Notes on a minibinder for a Verrucomicrobiota protein

The target was a soluble ligand binding domain-containing protein from Verrucomicrobiota, possibly just one domain of it.

Target sequence: MCALSGCVSKSEAEAKARTAYLQGQREAELRMQQQPRVPTVTVVGNVSNPAIPWTEDLTLVKAIVAAGYRGKTDPTQIVIVRNGQGIQVDPKTLLAGEDVPLQANDVVALKQ

Starting minibinder: SEEEEAFRFALSMLRAMRRVVGGNPAKERRALGIFLRASGEGQESLSQGESFSAAEERIRKKFRKHLARLRRSD

Predicted structure:
Amino acid sequence: MCALSGCVSKSEAEAKARTAYLQGQREAELRMQQQPRVPTVTVVGNVSNPAIPWTEDLTLVKAIVAAGYRGKTDPTQIVIVRNGQGIQVDPKTLLAGEDVPLQANDVVALKQ
Amino acid sequence: SEEEEAFRFALSMLRAMRRVVGGNPAKERRALGIFLRASGEGQESLSQGESFSAAEERIRKKFRKHLARLRRSD
Repeated sequence: MCALSGCVSKSEAEAKARTAYLQGQREAELRMQQQPRVPTVTVVGNVSNPAIPWTEDLTLVKAIVAAGYRGKTDPTQIVIVRNGQGIQVDPKTLLAGEDVPLQANDVVALKQ
Repeated sequence: SEEEEAFRFALSMLRAMRRVVGGNPAKERRALGIFLRASGEGQESLSQGESFSAAEERIRKKFRKHLARLRRSD
């Protein structure tokens, strides 16, 4: 609360600017904590590490290895969600060693 | 790096299973599950501080059993 003293306009303006700066900084910190600051790929499923940093070298196999599957059920399918489109990955593609490059913000869904 | 070793090991498992599945769709799905679980065990071991060499040896033993079973399944 600004005191009722005579340091009204300059003190108040400086306090408001400082408050706005600190609130903006806090909001940025909260966004960094809740949203990735670096580009990422998200692996959805029973995995240990769902948020994988994206790099130009990131592939589907690398992302799956890094995510650490923890499922105990039989095999399922893998879907890459990109720009709202589901791209189903044929197991034959992975077995052939045809590694799939990933893009930032891809979601890799491991369906149980 | 151990991450690169884990990646190369994952690729080797996929290649070995490819020779066994021979284009059979049911075996391809089972191979997917084997891959997911083996790579997950590898990542868990690394996160626990185990050297990749030790984890790889244990996982390879389990993988050979899965591979033999996959070969016999129809």

All structures and binding outcomes here were predicted by computer, and none was measured.

The first step made R29E, A31H and G40I in the binder's second helix, and these sharply lowered predicted binding. The variant had no reliable placement on the target. Ala31 had rested against the target's Leu95, and Gly40 had grazed its Gly68 and Tyr69, so larger side chains may have crowded these spots. Arg29, which had only brushed target Pro75, also reversed its charge.

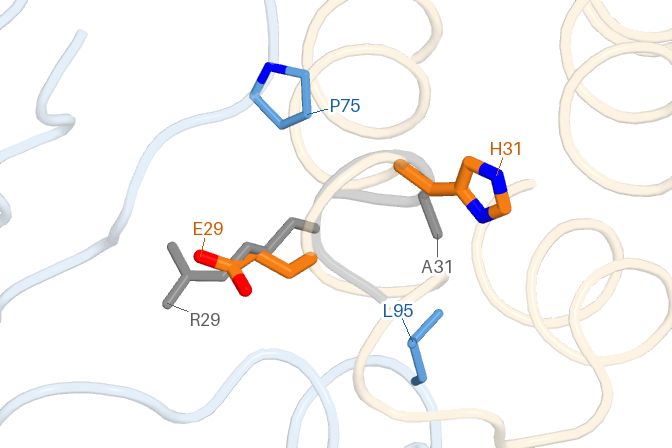
R29E and A31H overlaid on the earlier pose near target Pro75 and Leu95, with old side chains gray, new ones orange and target residues blue. Throughout, dashed lines are the polar contacts of just the one model drawn; only those that persist from model to model count as bonds in the text.

The next step combined A6K, L14M and R30M, and the predicted effect was strongly unfavorable. No dependable complex emerged. Leu14, in the first helix, had sat against the target's Val61, Leu94 and Leu95, while the other two positions had made little contact. Flexible methionine may have filled that hydrophobic patch less well.

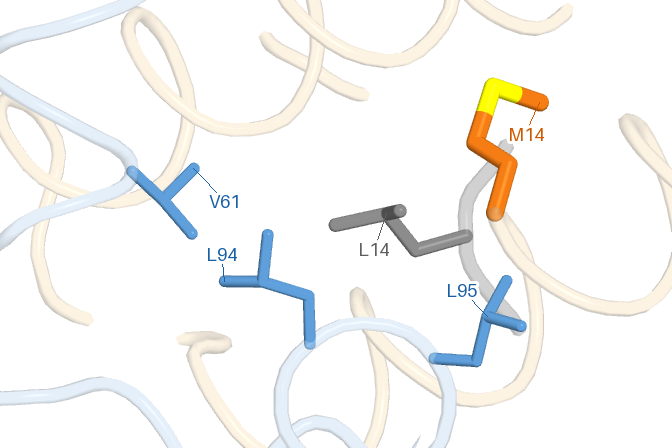
L14M overlaid on the earlier pose, with target Val61, Leu94 and Leu95.

With F7M, L14M and F35M, the modelled complex seemed far more loosely bound, and its arrangement was uncertain. All three original side chains had converged on target Val61, with Phe7 also reaching Lys62 and Phe35 reaching Ile64. Methionine kept them nonpolar, which suggested that shape mattered too.

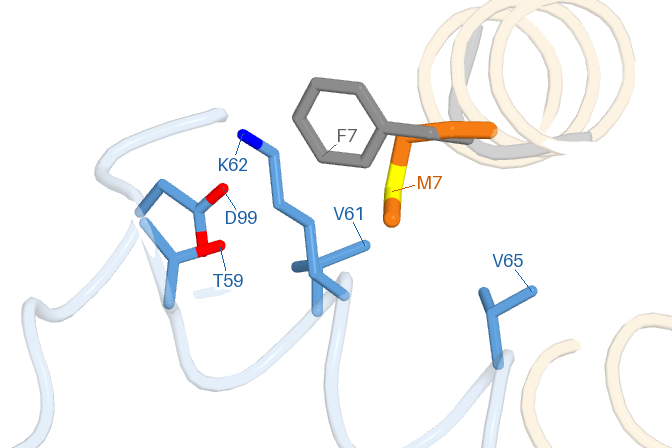
F7M overlaid on the earlier pose, with target Val61, Lys62 and Val65.

Introduced together, L14A, E28T and L36F were a major setback for predicted binding, leaving no trustworthy pose. Alanine removed most of Leu14's hydrophobic surface, threonine gave up Glu28's salt bridge to target Lys92, and a rigid ring replaced the leucine beside target Tyr69. Their separate costs could not be distinguished.

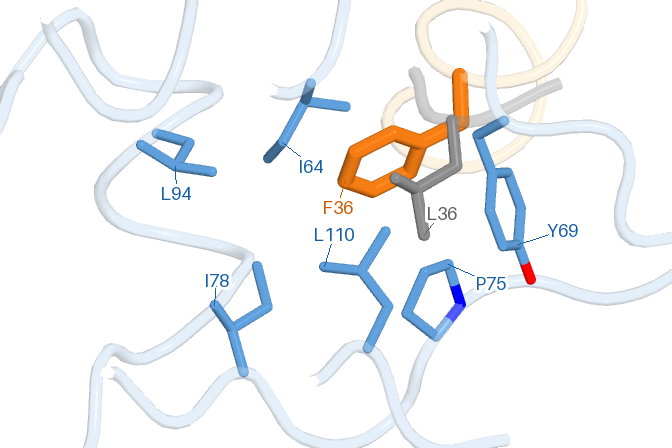
L36F among target Ile64, Tyr69, Pro75, Ile78 and Leu110.

In the following step, E3M, E28Q, L32I and L36I raised predicted binding. Leu36 had leaned on the target's Tyr69, whereas Ile36 also reached Pro75, Ile78 and Leu110. Ile32 kept target Ile78 and added Pro91, and the binder's Gly33 gained a backbone hydrogen bond with target Pro75. Isoleucine, branching closer to the backbone, appeared to suit this nonpolar surface.

Gln28 still lay against the target's Lys92 and Leu95. It gave up the salt bridge but also removed a negative charge near target Asp90, possibly easing repulsion. Met3 only skimmed the target's Val65 and Ala66. No single replacement could be credited, and all four were carried forward as the parent sequence.

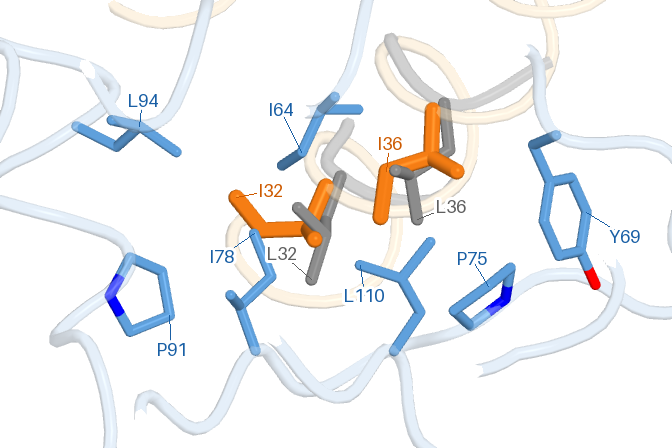
L36I and L32I with target Tyr69, Pro75, Ile78, Pro91 and Leu110.

For M3Y, F35A and E44D, the computed effect on binding was very unfavorable. Ala35 no longer reached the target's Val61 and Ile64, and the backbone bond from binder Gly33 disappeared. Positions 3 and 44 made only glancing contacts before and after, so the missing phenyl ring was the likeliest cause.

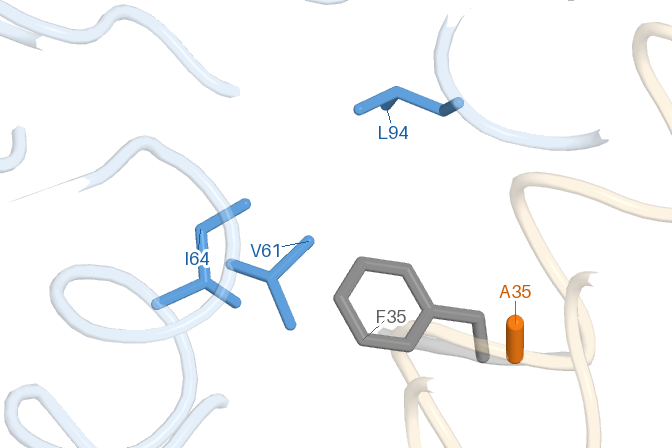
F35A with target Val61, Ile64 and Leu94.

With R18V, Q28N and G40L, the predicted association looked much weaker, and no clear binding mode was found. Arg18 had lain along the target's Leu95 and Ala96, and Gln28 along its Lys92 and Leu95. Shorter side chains may have fallen short of that helix, while leucine added bulk at position 40.

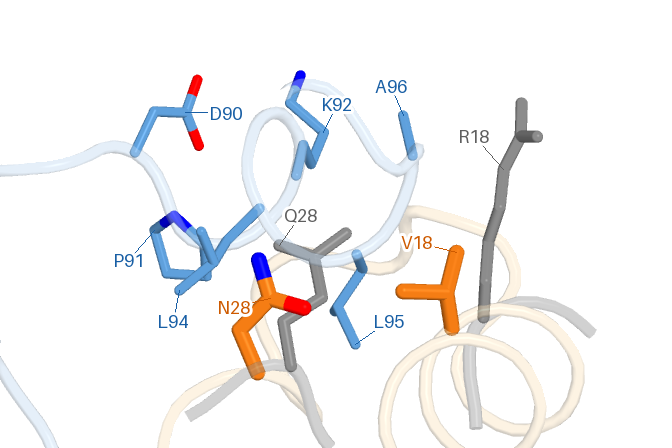
Q28N and R18V overlaid on the earlier pose, with target Lys92, Leu95 and Ala96.

Placed in the parent sequence, F7N, L14F, F35N and G40M were a severe setback for predicted binding. The binder could not be positioned with any certainty. Two rings that had covered target Val61 became small polar amides, probably a poor match for valine, while positions 14 and 40 both grew.

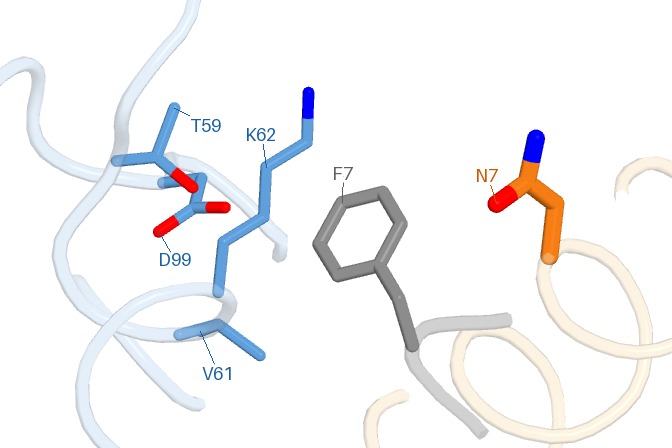
F7N overlaid on the earlier pose, with target Val61 and Lys62.

Next, R29E, F35I and R37K greatly lowered predicted binding and left the pose in doubt. Arg37 had formed a salt bridge with target Asp74 and a hydrogen bond to the backbone of target Lys72. Lysine kept the charge but lacked the broad guanidinium group that can serve both partners. Arg29's contact with target Thr76 and Phe35's ring were disturbed as well.

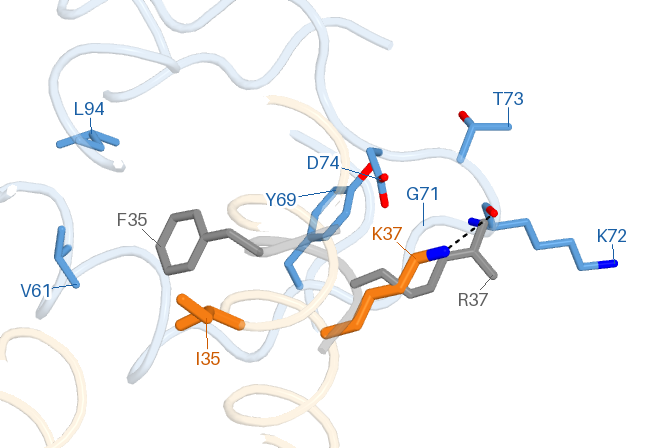
R37K and F35I with target Val61, Lys72 and Asp74.

The step with F7Q, A10D and R18K had a strongly unfavorable predicted effect, with no credible complex. Ala10 had lightly touched the target's Val61 and Val65, so aspartate may have put a charge where water could not easily reach it. The other replacements altered side chains resting on the target's Lys62 and Leu95.

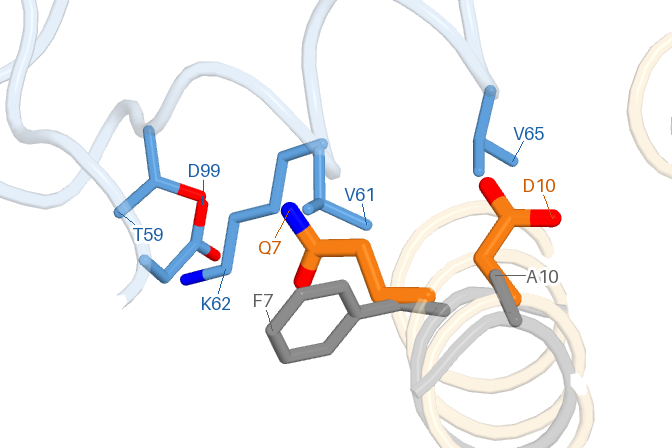
F7Q and A10D overlaid on the earlier pose, with target Val61, Lys62 and Val65.

With Q28L, R29A and E44D, the complex was predicted to be much looser, and its geometry was unresolved. Leucine removed the polar tip beside target Lys92, and alanine removed the long side chain lying on target Thr76. Glu44 had scarcely met target Arg70. These modest contacts did not fully explain the drop.

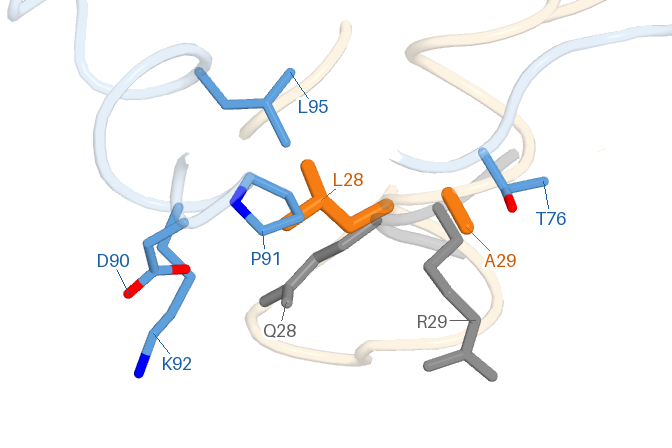
Q28L and R29A overlaid on the earlier pose, with target Thr76, Lys92 and Leu95.

Introduced as a set, A6G, R18E and I36L were a large setback for modelled binding. The binder shifted on the target. Leu36 merely brushed target Val65, away from the pocket Ile36 had occupied, and Glu18 lost touch with the target's Leu95 and Ala96. Ile32 also left the target's Ile78 and Pro91. Glycine may additionally have loosened the first helix.

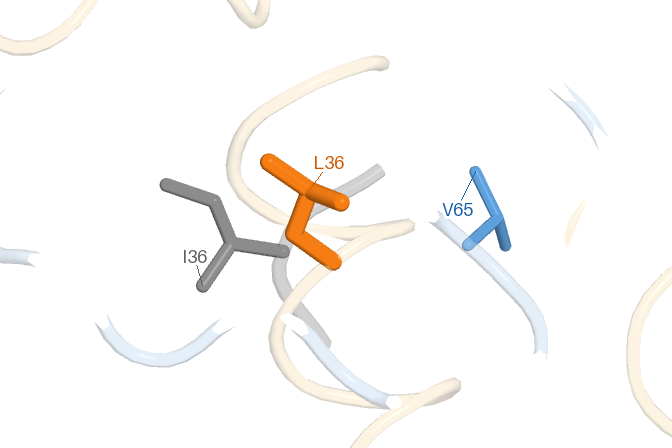
I36L near target Val65, with the old binder overlaid on the new pose.

Here M17I, Q43D and E44R steeply lowered predicted binding, and no convincing pose remained. Gln43 had rested on target Gly68, where a shorter, charged aspartate may have fitted poorly. Arg44 could have been repelled by target Arg70. Met17 had made only faint contact with target Leu95.

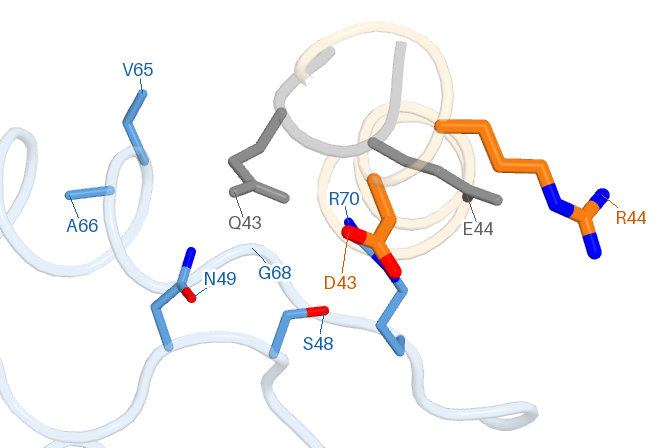
Q43D and E44R overlaid on the earlier pose, with target Ser48, Gly68 and Arg70.

The combination of M17I, G33A, R37V and G40E was highly unfavorable for predicted binding and gave no reliable placement. Valine could not reproduce Arg37's polar bonds to the target's Lys72 and Asp74. Glutamate also put bulk and charge where Gly40 had approached target Gly68, and either change could have mattered.

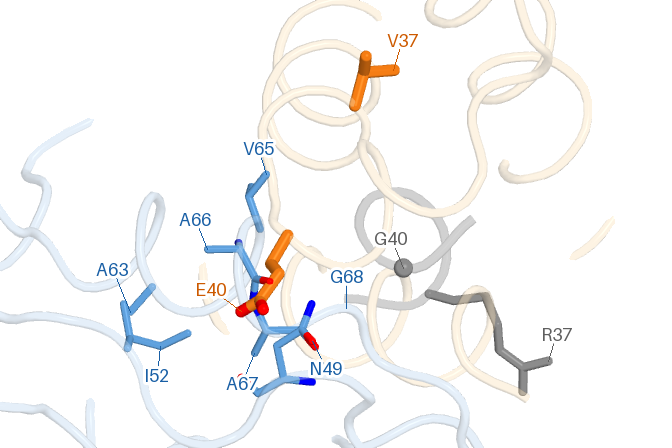
R37V and G40E overlaid on the earlier pose, with target Asn49, Ala66 and Gly68.

With A10R, R29H and S39L, the modelled complex seemed far less tightly bound. Yet Arg10 and Leu39 both lay against target Val65, and His29 hydrogen-bonded to the backbone of target Thr76 and touched Pro91. The binder's Phe35 did lose target Ile64, perhaps displaced by larger neighbors, but the contacts explained little of the decline.

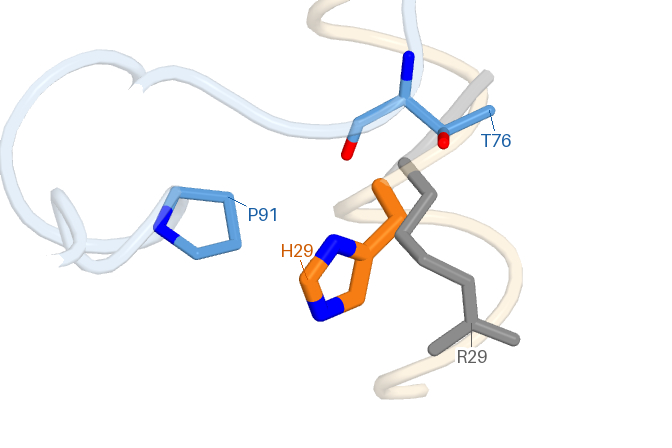
R29H with target Thr76 and Pro91.

In the first helix, L11I, L14I and R18M were a major setback for predicted binding. Ile11 kept target Val61, and Ile14 sat more closely against the target's Val61 and Leu95. Met18 kept target Leu95 but lost Ala96, and the binder's Arg29 left target Thr76. Such small differences did not account for the result, although isoleucine favors helices less than leucine does.

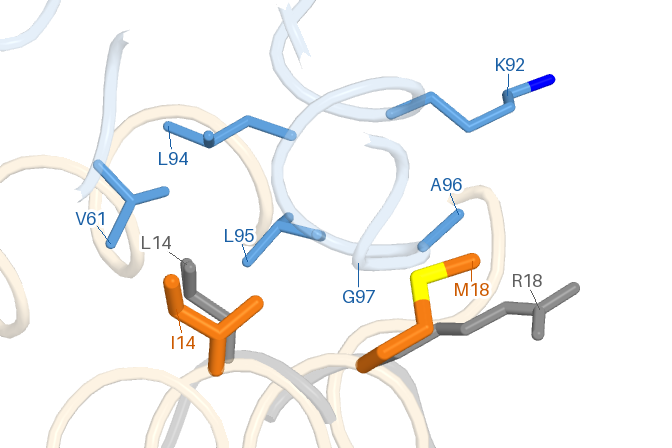
L14I and R18M with target Val61, Leu94, Leu95 and Ala96.

The replacements L14R, R18E and I36L sharply lowered predicted binding. Arg14 hydrogen-bonded to the target backbone at Leu94 and Gly97, but brought a charge into a hydrophobic patch. Glu18 kept target Ala96 without Leu95, and Leu36 no longer reached the target's Ile78 and Leu110. The new bonds apparently could not offset the lost nonpolar packing.

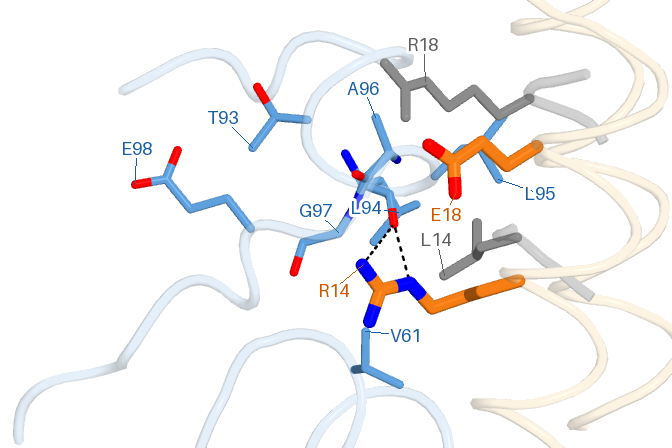
L14R and R18E with target Val61, Leu94, Ala96 and Gly97.

For A6L, F7E and E44V, the predicted effect was favorable. Leu6 settled against target Val65, which alanine had only grazed, and the binder's Met3 closed onto the target's Val65 and Ala66. Glu7 gave up target Val61 but lay along Lys62 and Val65, its charge plausibly suiting the lysine, though no salt bridge appeared. Val44 rested against target Arg70. Better coverage of Val65 may have helped, and all three replacements entered the parent sequence.

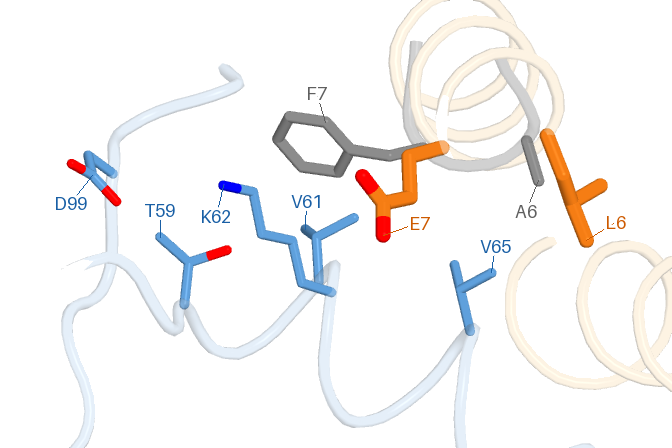
F7E and A6L with target Val61, Lys62 and Val65.

With E7R, G33A and V44A, the modelled complex seemed about as tightly bound. Arg7 stayed on target Lys62 and exchanged the Val65 contact for a salt bridge with target Asp99. Ala33 kept the backbone bond to target Pro75 and touched Asp74. Ala44 largely withdrew from target Arg70, which took a hydrogen bond from the binder's Gln43. Gains and losses appeared to balance, and the parent sequence was retained.

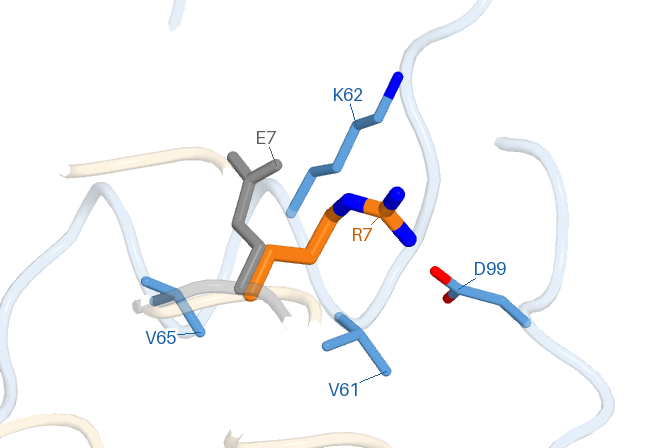
E7R with target Val61, Lys62, Val65 and Asp99.

The best design therefore carried E3M, A6L, F7E, E28Q, L32I, L36I and E44V. It was predicted to bind far better than the start, with a confidently modelled interface.

Final sequence: SEMEELERFALSMLRAMRRVVGGNPAKQRRAIGIFIRASGEGQVSLSQGESFSAAEERIRKKFRKHLARLRRSD

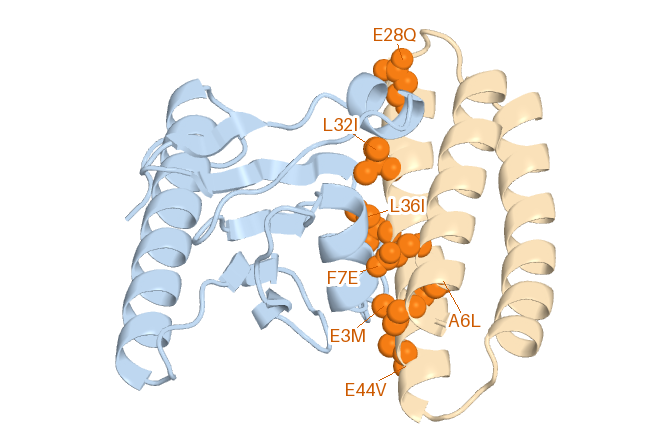
The whole final complex, with the target pale blue, the binder pale orange and side chains that differ from the start as orange spheres.

The predictions favored two binder helices covering a mainly hydrophobic face, although grouped replacements left every single-position preference an inference. At the center, Leu11, Leu14 and Phe35 covered the target's Val61, Ile64, Leu94 and Leu95. Ile32 and Ile36 fitted the surface formed by its Tyr69, Pro75, Ile78, Pro91 and Leu110. Nonpolar Met3 and Leu6, with small Ser39, covered target Val65.

Around the rim, the predictions favored long polar side chains: Arg18 and Gln28 along target Leu95, Arg29 on target Thr76, Arg37 bonding to the target's Lys72 and Asp74, and Gln43 bonding to its Ser48 and Ala66. Position 7 accommodated glutamate or arginine, position 33 glycine or alanine, and position 44 valine or alanine.

The predictions argued against giving up Leu14, Phe35, Arg18 or Arg29, returning position 36 to leucine, charging Ala10, or enlarging Gly40. They favored closely fitting nonpolar side chains at the center, with charges kept to the edge.